The starting design is a nanobody directed at large ribosomal subunit protein uL18 from the Patescibacteria group.

Target: MLKRYFNSQQRRKVSTRMKIKKHSVLPRLSVFRSNKYMSAQIIDDKKGVTIAGARDKSAETVGTQIATAAIKAGIKKIVFDRGSYQYHGRVKQLADAARKAGLKF

Starting nanobody: EVQLVESGGGVVQPGRSLRLSCAASGFTISSYYMHWVRQAPGKGLEWIGNIRPDGSTYYNPSLKSLVTISRDDSTNTLYLQMNSLRAEDTAIYYCARQDDDDDGAYATIYWGKGTLVTVSS

Modelled complex:
């Protein structure tokens, strides 16, 4: 096994780029599923605030509504947080719709 | 300098079709996700759809039967075809470029100034 990291290389990038700070703290796309509805929200965990939210019967609609809000807020990359749900069915449909609308994860 | 200039808006009667244009300069539109977004009076933004570099399109499910997005790479122009217009389609229509070159969580979204479509009998 070989260590490939140099903290000094990362520090030099940080000293010249504010973007590394944004990269290390990605907003989270958190989903919730009930019997009839899908809900999602984009959360900035560092500030503890919800940037956007959506709720609808259609997982596709929730995904595109969340992506719309992300585009408005200038968010392109997130971490998908499906919680304890499996990645299929309505959870996958929501994620797929968000990706098709341009959100990266 | 990146510029996006929408045109083709105006007053149209319900049931008619309308094609909007978005002339792009300072970049090649086929290299980016290009979006159409609208905002009705007193409402939030509503995403209409996008076209990707490979030419594929994706639409808001609530609108997908009513709209078609295309582009002409030779004129660097994005289009939005809207059919069977209704009063609820009255809005300012914007094109937007999503910048995928940035490696951060946030991207610069370049917005046009918008073009007003009024559907009125």
């Amino acid at each position: 096994m070989l260590k490939r990291y140099f903290n000094s290389q990362q520090r030099r990038k940080v000293s010249t780029r504010m973007k590394i700070k944004k990269h290390s703290v990605l907003p989270r796309l958190s989903v919730f599923r009930s019997n009839k509805y899908m809900s999602a929200q984009i959360i900035d965990d560092k500030k503890g605030v919800t940037i956007a939210g959506a709720r609808d019967k259609s997982a596709e609609t929730v995904g595109t509504q969340i992506a719309t809000a992300a585009i408005k807020a200038g968010i392109k990359k997130i971490v998908f947080d499906r919680g304890s749900y499996q990645y299929h069915g309505r959870v996958k449909q929501l994620a797929d719709a968000a990706r098709k609308a341009g959100l990266k994860f | 300098e990146v510029q996006l200039v929408e045109s083709g808006g105006g007053v149209v009667q319900p049931g008619r079709s309308l094609r909007l244009s978005c002339a792009a300069s300072g970049f090649t539109i086929s290299s980016y996700y290009m979006h159409w977004v609208r905002q009705a009076p007193g409402k939030g933004l509503e995403w209409i759809g996008n076209i990707r570099p490979d030419g594929s399109t994706y639409y808001n499910p609530s609108l997908k039967s009513l709209v078609t997005i295309s582009r002409d790479d030779s004129t660097n122009t994005l289009y939005l075809q809207m059919n069977s217009l209704r009063a609820e389609d009255t809005a300012i229509y914007y094109c937007a470029r999503q910048d995928d070159d940035d490696d951060g969580a946030y991207a610069t979204i370049y917005w046009g100034k918008g073009t007003l479509v009024t559907v009125s009998s």

All structures and binding outcomes here are computed, not measured. Numbering runs sequentially along each chain.

The nanobody's framework residues Leu45, Trp47, Pro61 and Trp111 rest on the target's helical surface from Glu60 to Lys72. CDR2 meets target Lys100, while CDR3 follows the target loop from Gly74 to Lys77 and reaches target Lys104. Each candidate edits the best nanobody so far, called the reference.

The first candidate changes His35 to Arg and Ala105 to Asp. His35 lies against target Ile71, and Ala105 pairs backbone to backbone with target Lys76 and Lys77. Engineered into the reference, these edits loosen predicted binding. No reliable pose emerges, though both charged replacements may simply fit poorly.

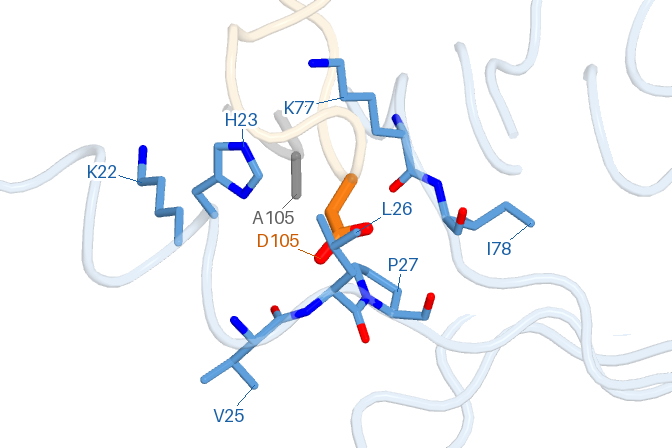
Ala105 to Asp is overlaid on the reference pose near target Leu26, Pro27 and Lys77, with the old side chain gray, the new orange and the target blue. The close-ups each come from a single predicted structure, whose polar contacts are dashed; only those that persist from model to model count as bonds in the text.

Next come Asp101 to Ser and Ile109 to Leu. Asp101 grazes target Lys76, and Ile109 grazes target Ile71 and Gly74. If these edits are introduced, binding is expected to weaken. The pose is uncertain, and such marginal contacts do not explain the loss.

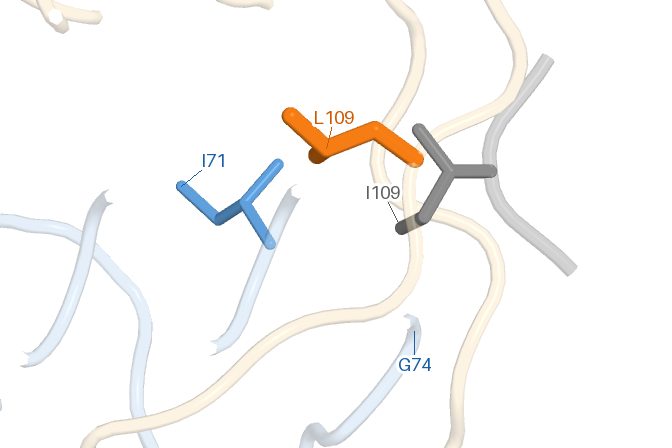
Ile109 to Leu is overlaid beside target Ile71 and Gly74.

The third candidate combines Tyr33 to Leu, Arg52 to Lys, Gln98 to Arg and Gly104 to Ser. Tyr33 and Gln98 contact target Gly102, Arg52 hydrogen-bonds to target Lys100's backbone, and Gly104 brushes target Lys76 and Lys77. Following these edits, the nanobody is predicted to bind much more tightly, and it becomes the reference.

Arg98 keeps the hydrogen bond to target Gly102's backbone and also lies against target Lys76, despite the like charge of target Lys104 nearby. Leu33, Lys52 and Ser104 make only glancing contact. Asp103 gains a salt bridge to target Lys77, and Tyr106 trades target Gly74 for Pro27. CDR3 may be better seated, but no single edit can take the credit.

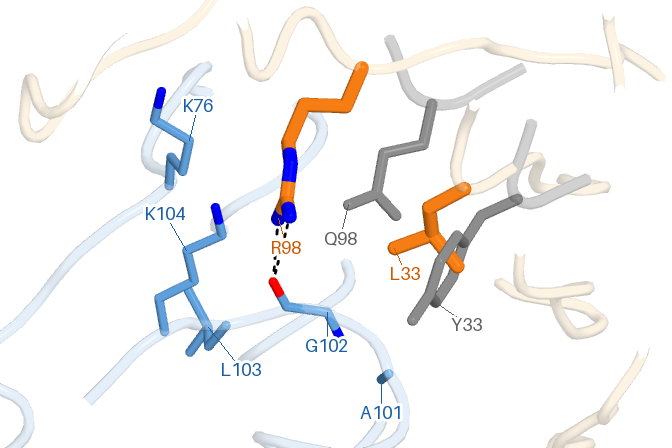
Gln98 to Arg and Tyr33 to Leu appear with target Lys76, Gly102 and Lys104.

Now take Arg98 to Gln with Ala105 to Tyr. Arg98 spans target Lys76 and Gly102, while Ala105 bonds to the target loop's backbone. Built into the reference, the pair greatly loosens modelled binding. No dependable pose results. Losing arginine's reach or crowding the loop with a ring could be responsible.

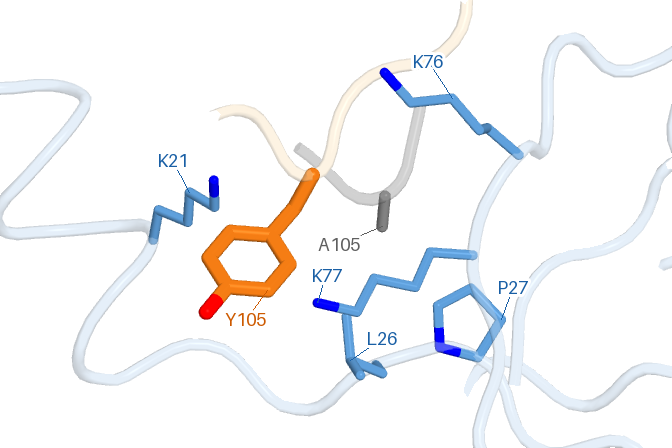
Ala105 to Tyr is overlaid near target Pro27, Lys76 and Lys77.

The fifth candidate carries Asn50 to Gln, Tyr58 to Gly, Asp103 to Trp and Tyr106 to Ser. Asn50 hydrogen-bonds to target Lys100's backbone, and Tyr58 contacts target Glu60, Thr64, Ala97 and Lys100. Asp103 pairs with target Lys77, and Tyr106 rests on target Pro27 and Ile75. With these introduced, predicted binding weakens sharply. The new contacts are unresolved, but removing two tyrosine rings and a salt bridge is plausibly costly.

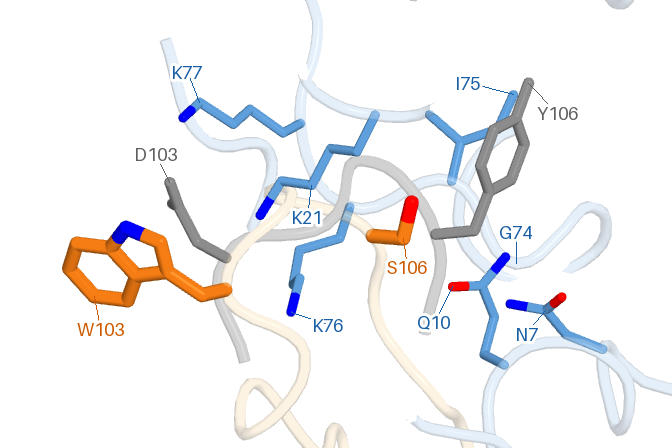
Tyr106 to Ser and Asp103 to Trp are overlaid along target Gly74 to Lys77.

Consider Leu33 to Tyr, Ser56 to Asp, Ser104 to Gly and Ile109 to Tyr. Leu33 and Ser104 only skim the target, Ser56 has no lasting contact, and Ile109 now sits against target Gly74. After these edits, the nanobody is expected to bind far less tightly, and it has no clear pose. Two edits restore starting residues, so the loss could reflect undoing earlier gains, or the added bulk at binder position 109.

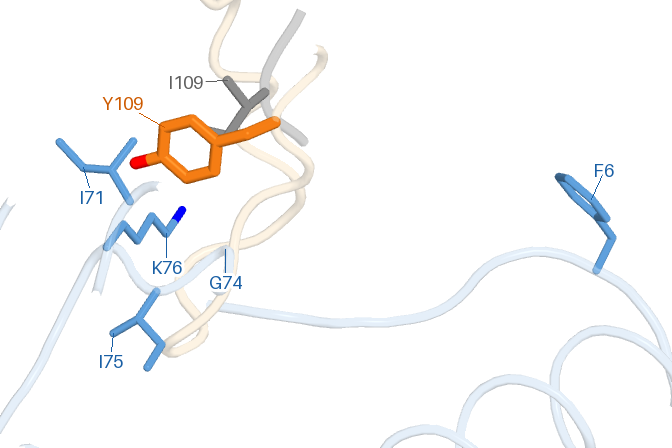
Ile109 to Tyr appears with target Ile71, Gly74 and Ile75.

The seventh candidate changes both Asp102 and Asp103 to Asn. They form salt bridges with target Lys76 and Lys77 respectively, and Asp102 adds a backbone hydrogen bond. Placed in the reference, the edits loosen computed binding. Asn102 only brushes those lysines and Asn103 loses steady contact, although Tyr106 regains target Gly74. Asparagine is about aspartate's size but neutral, so negative charge probably matters at one or both positions.

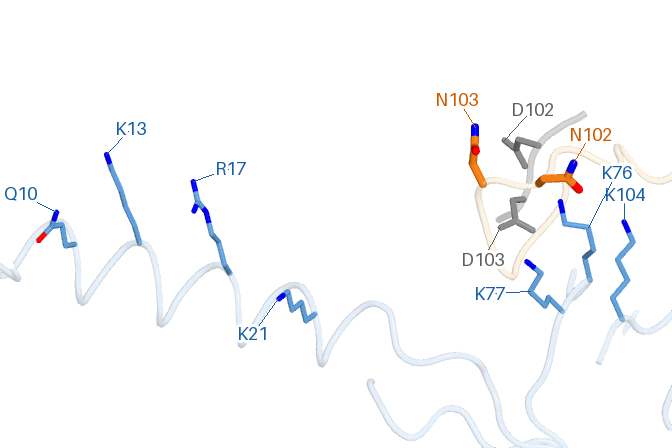
Asp102 to Asn and Asp103 to Asn appear with target Lys76, Lys77 and Lys104.

Next are His35 to Phe, Asp100 to Asn, Asp103 to Ala and Tyr106 to Phe. His35 touches target Ile71, the aspartates pair with target Lys104 and Lys77, and Tyr106 covers target Pro27 and Ile75. If all are introduced, binding is predicted to weaken greatly. The pose is unsettled, but losing acids that face lysines is a likely contributor.

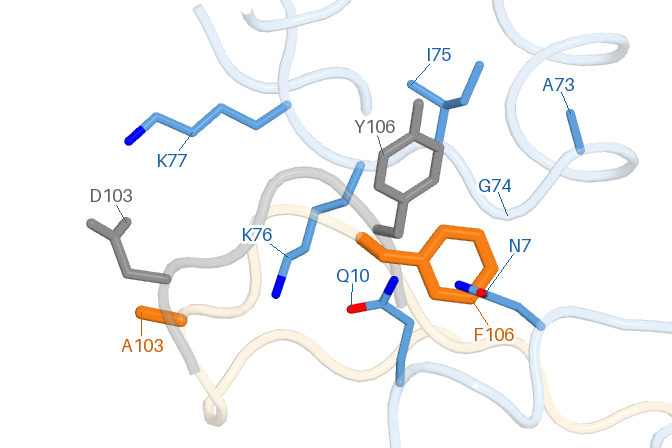
Tyr106 to Phe and Asp103 to Ala are overlaid near target Ile75, Lys76 and Lys77.

The ninth candidate pairs Tyr58 to Trp with Asp100 to Gln. Tyr58 hydrogen-bonds to target Glu60 and lies on the target helices, while Asp100 bridges to target Lys104. Following these edits, the nanobody is modelled as binding much less tightly. It lacks a trustworthy pose, perhaps because tryptophan is bulkier and glutamine cannot form the salt bridge.

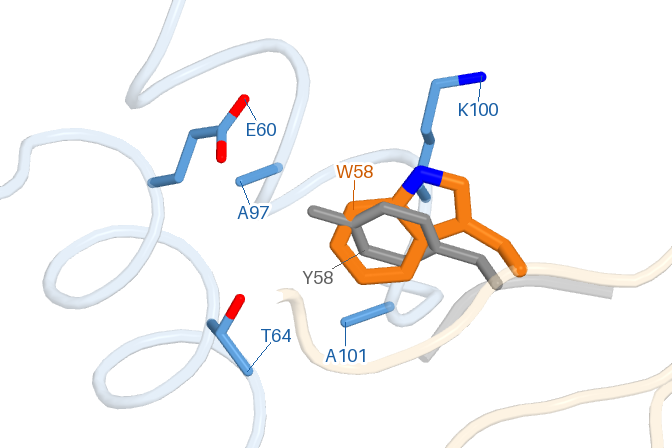
Tyr58 to Trp appears with target Glu60, Thr64, Ala97 and Lys100.

Another candidate makes Asn50 to His, Arg98 to Asn, Asp102 to Tyr and Tyr110 to Val. The first three hydrogen-bond with target Lys100, Gly102 and Lys76 respectively, whereas Tyr110 has no regular partner. Engineered into the reference, the set severely loosens predicted binding. Placement is uncertain, and several polar contacts may fail together.

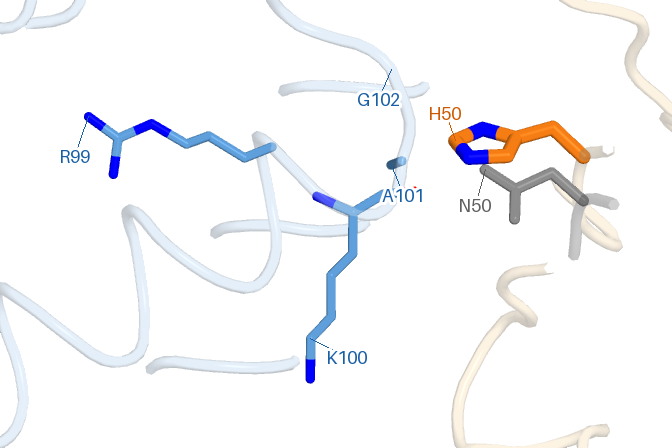
Asn50 to His appears beside target Arg99 to Gly102.

The eleventh candidate has Asn50 to Pro, Ser104 to Thr, Ala107 to Arg and Ile109 to Ala. Asn50 bonds to target Lys100, and Ser104 skims the target loop. Ala107 and Ile109 meet target Gly74, with Ala107 pairing through its backbone and also touching target Lys76. Once these are introduced, expected binding falls steeply. No firm pose is found. Proline cannot donate asparagine's hydrogen bond, and arginine may be repelled by target Lys76.

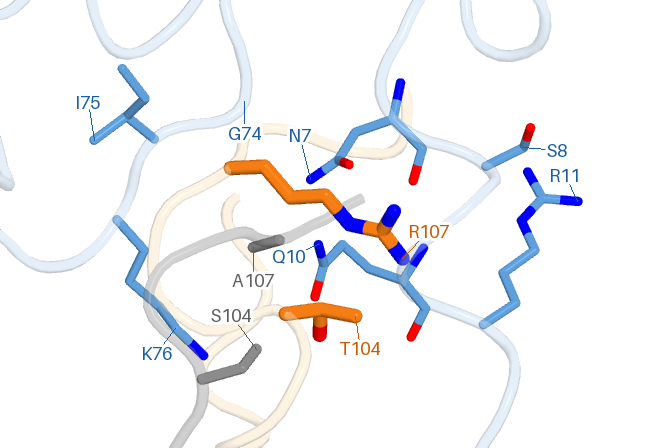
Ala107 to Arg and Ser104 to Thr are overlaid near target Gly74, Ile75 and Lys76.

Now consider Ser56 to Lys and Thr108 to Ile, at positions with no consistent target contact. Following these edits, the nanobody is predicted to bind much more tightly, and it becomes the reference. Neither new residue makes steady contact, so contacts do not explain the gain. An indirect effect on loop shape is possible.

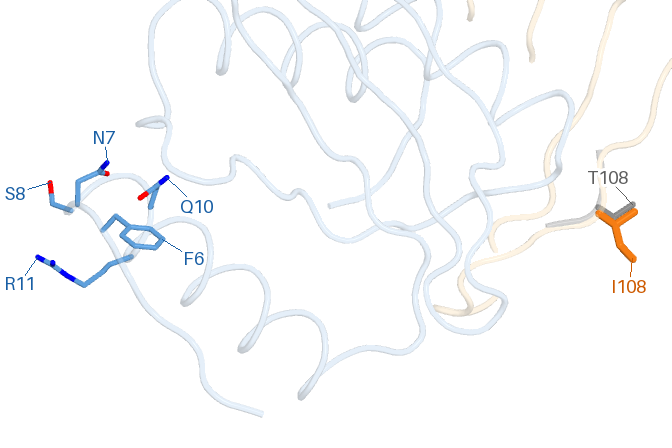
Thr108 to Ile appears with target Phe6, Asn7 and Gln10.

The thirteenth candidate brings His35 to Val, Asp103 to Trp, Ser104 to Gln and Tyr106 to Trp. His35 meets target Ile71, Asp103 pairs with target Lys77, Ser104 grazes the same loop, and Tyr106 lies on target Pro27 and Ile75. Added to the reference, these edits greatly loosen computed binding. The pose is unresolved, but a bulkier CDR3 missing a salt bridge may fit poorly.

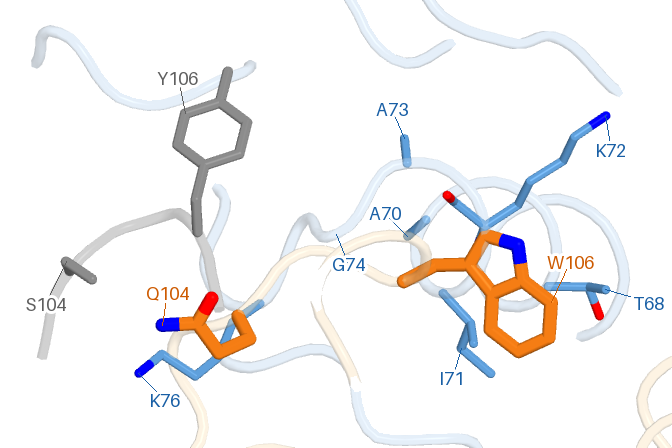
Tyr106 to Trp and Ser104 to Gln are overlaid near target Ile71, Gly74 and Lys76.

His35 to Tyr with Tyr106 to Gly again alters the residues covering target Ile71, Pro27 and Ile75. If both are introduced, binding is expected to become far weaker. There is no reliable pose. Glycine removes a packing ring and may make CDR3 floppier, while Tyr35 may be too large.

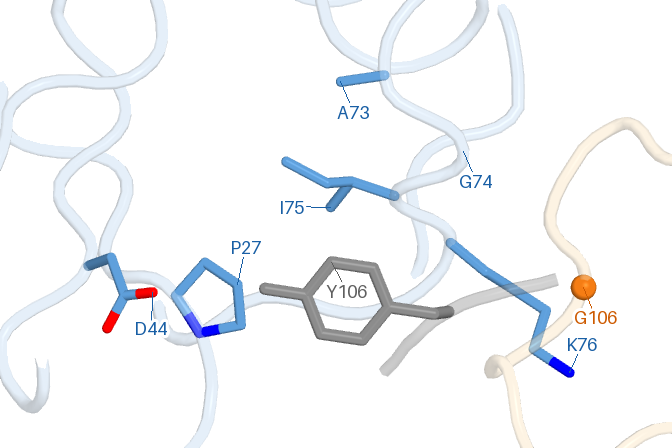
Tyr106 to Gly is overlaid near target Pro27, Asp44 and Ile75.

The next candidate changes Leu33 to Ile and Tyr58 to Gly. Leu33 hardly reaches target Gly102, and Tyr58 now leans on target Lys100. After these edits, the nanobody is predicted to bind far less tightly. Its placement is unclear. Losing the ring seems the likelier cause, though that edit is not isolated.

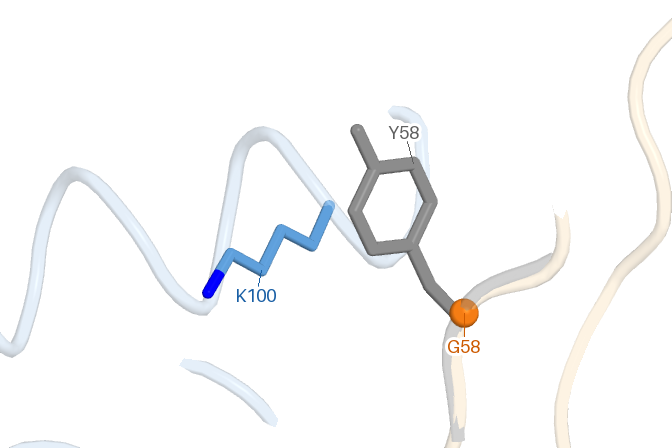
Tyr58 to Gly is overlaid beside target Lys100.

The sixteenth candidate combines Asp100 to Glu, Asp103 to Asn, Ser104 to Arg and Ala107 to Gly. The aspartates pair with target Lys104 and Lys77, Ser104 brushes the target loop, and Ala107 contacts target Gly74 and Lys76. Built into the reference, these edits sharply loosen modelled binding. No convincing pose emerges, plausibly because a less negative CDR3 suits the target's lysines poorly.

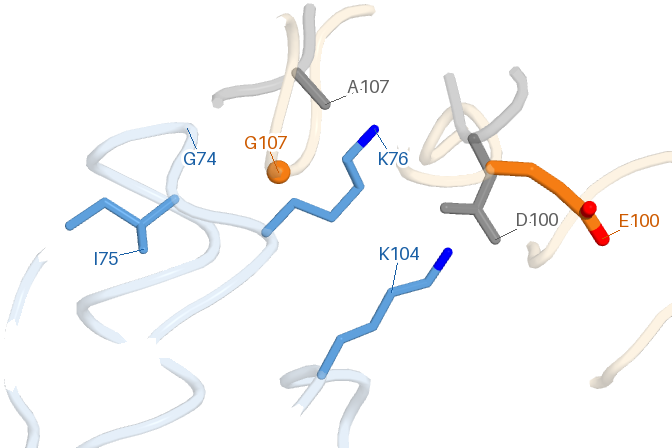
Ala107 to Gly and Asp100 to Glu are overlaid near target Gly74, Lys76 and Lys104.

The best design overall is the twelfth candidate, carrying Tyr33 to Leu, Arg52 to Lys, Ser56 to Lys, Gln98 to Arg, Gly104 to Ser and Thr108 to Ile. It is predicted to bind far better than the start, with moderate confidence in its interface.

Final nanobody: EVQLVESGGGVVQPGRSLRLSCAASGFTISSYLMHWVRQAPGKGLEWIGNIKPDGKTYYNPSLKSLVTISRDDSTNTLYLQMNSLRAEDTAIYYCARRDDDDDSAYAIIYWGKGTLVTVSS

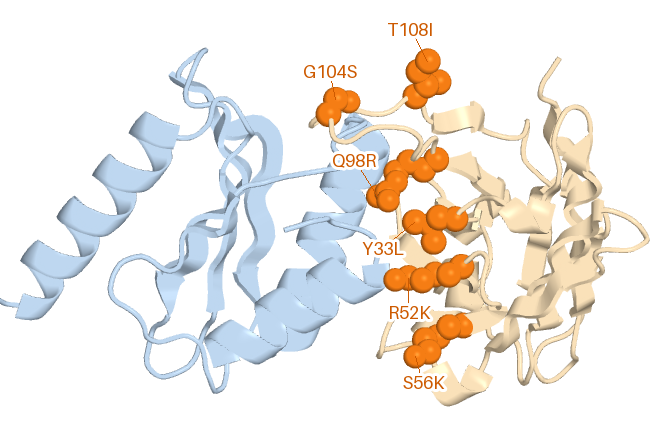
The whole complex shows the target in pale blue and the nanobody in pale orange, with side chains that differ from the start as orange spheres.

Against this target, the predictions favor an acidic CDR3, with Asp100, Asp102 and Asp103 facing target Lys104, Lys76 and Lys77. The evidence is clearest for Asp102 and Asp103 as a pair. They also favor small Ala105 and Ala107 pairing with the target loop's backbone, Tyr106 over target Pro27 and Ile75, and a long Arg98 reaching target Gly102 and Lys76.

On the target helices, the favored binder keeps His35 and the framework tryptophans against target Ile71, with a short hydrogen-bond donor, Asn50, and an aromatic ring, Tyr58, at target Lys100. Binder Lys56 and Ile108 are favored together without steady contact. The predictions argue against neutralizing the contacting acids, stripping the contacting rings or crowding CDR3 along the target loop. Since every candidate combines edits, each preference at a single position remains an inference.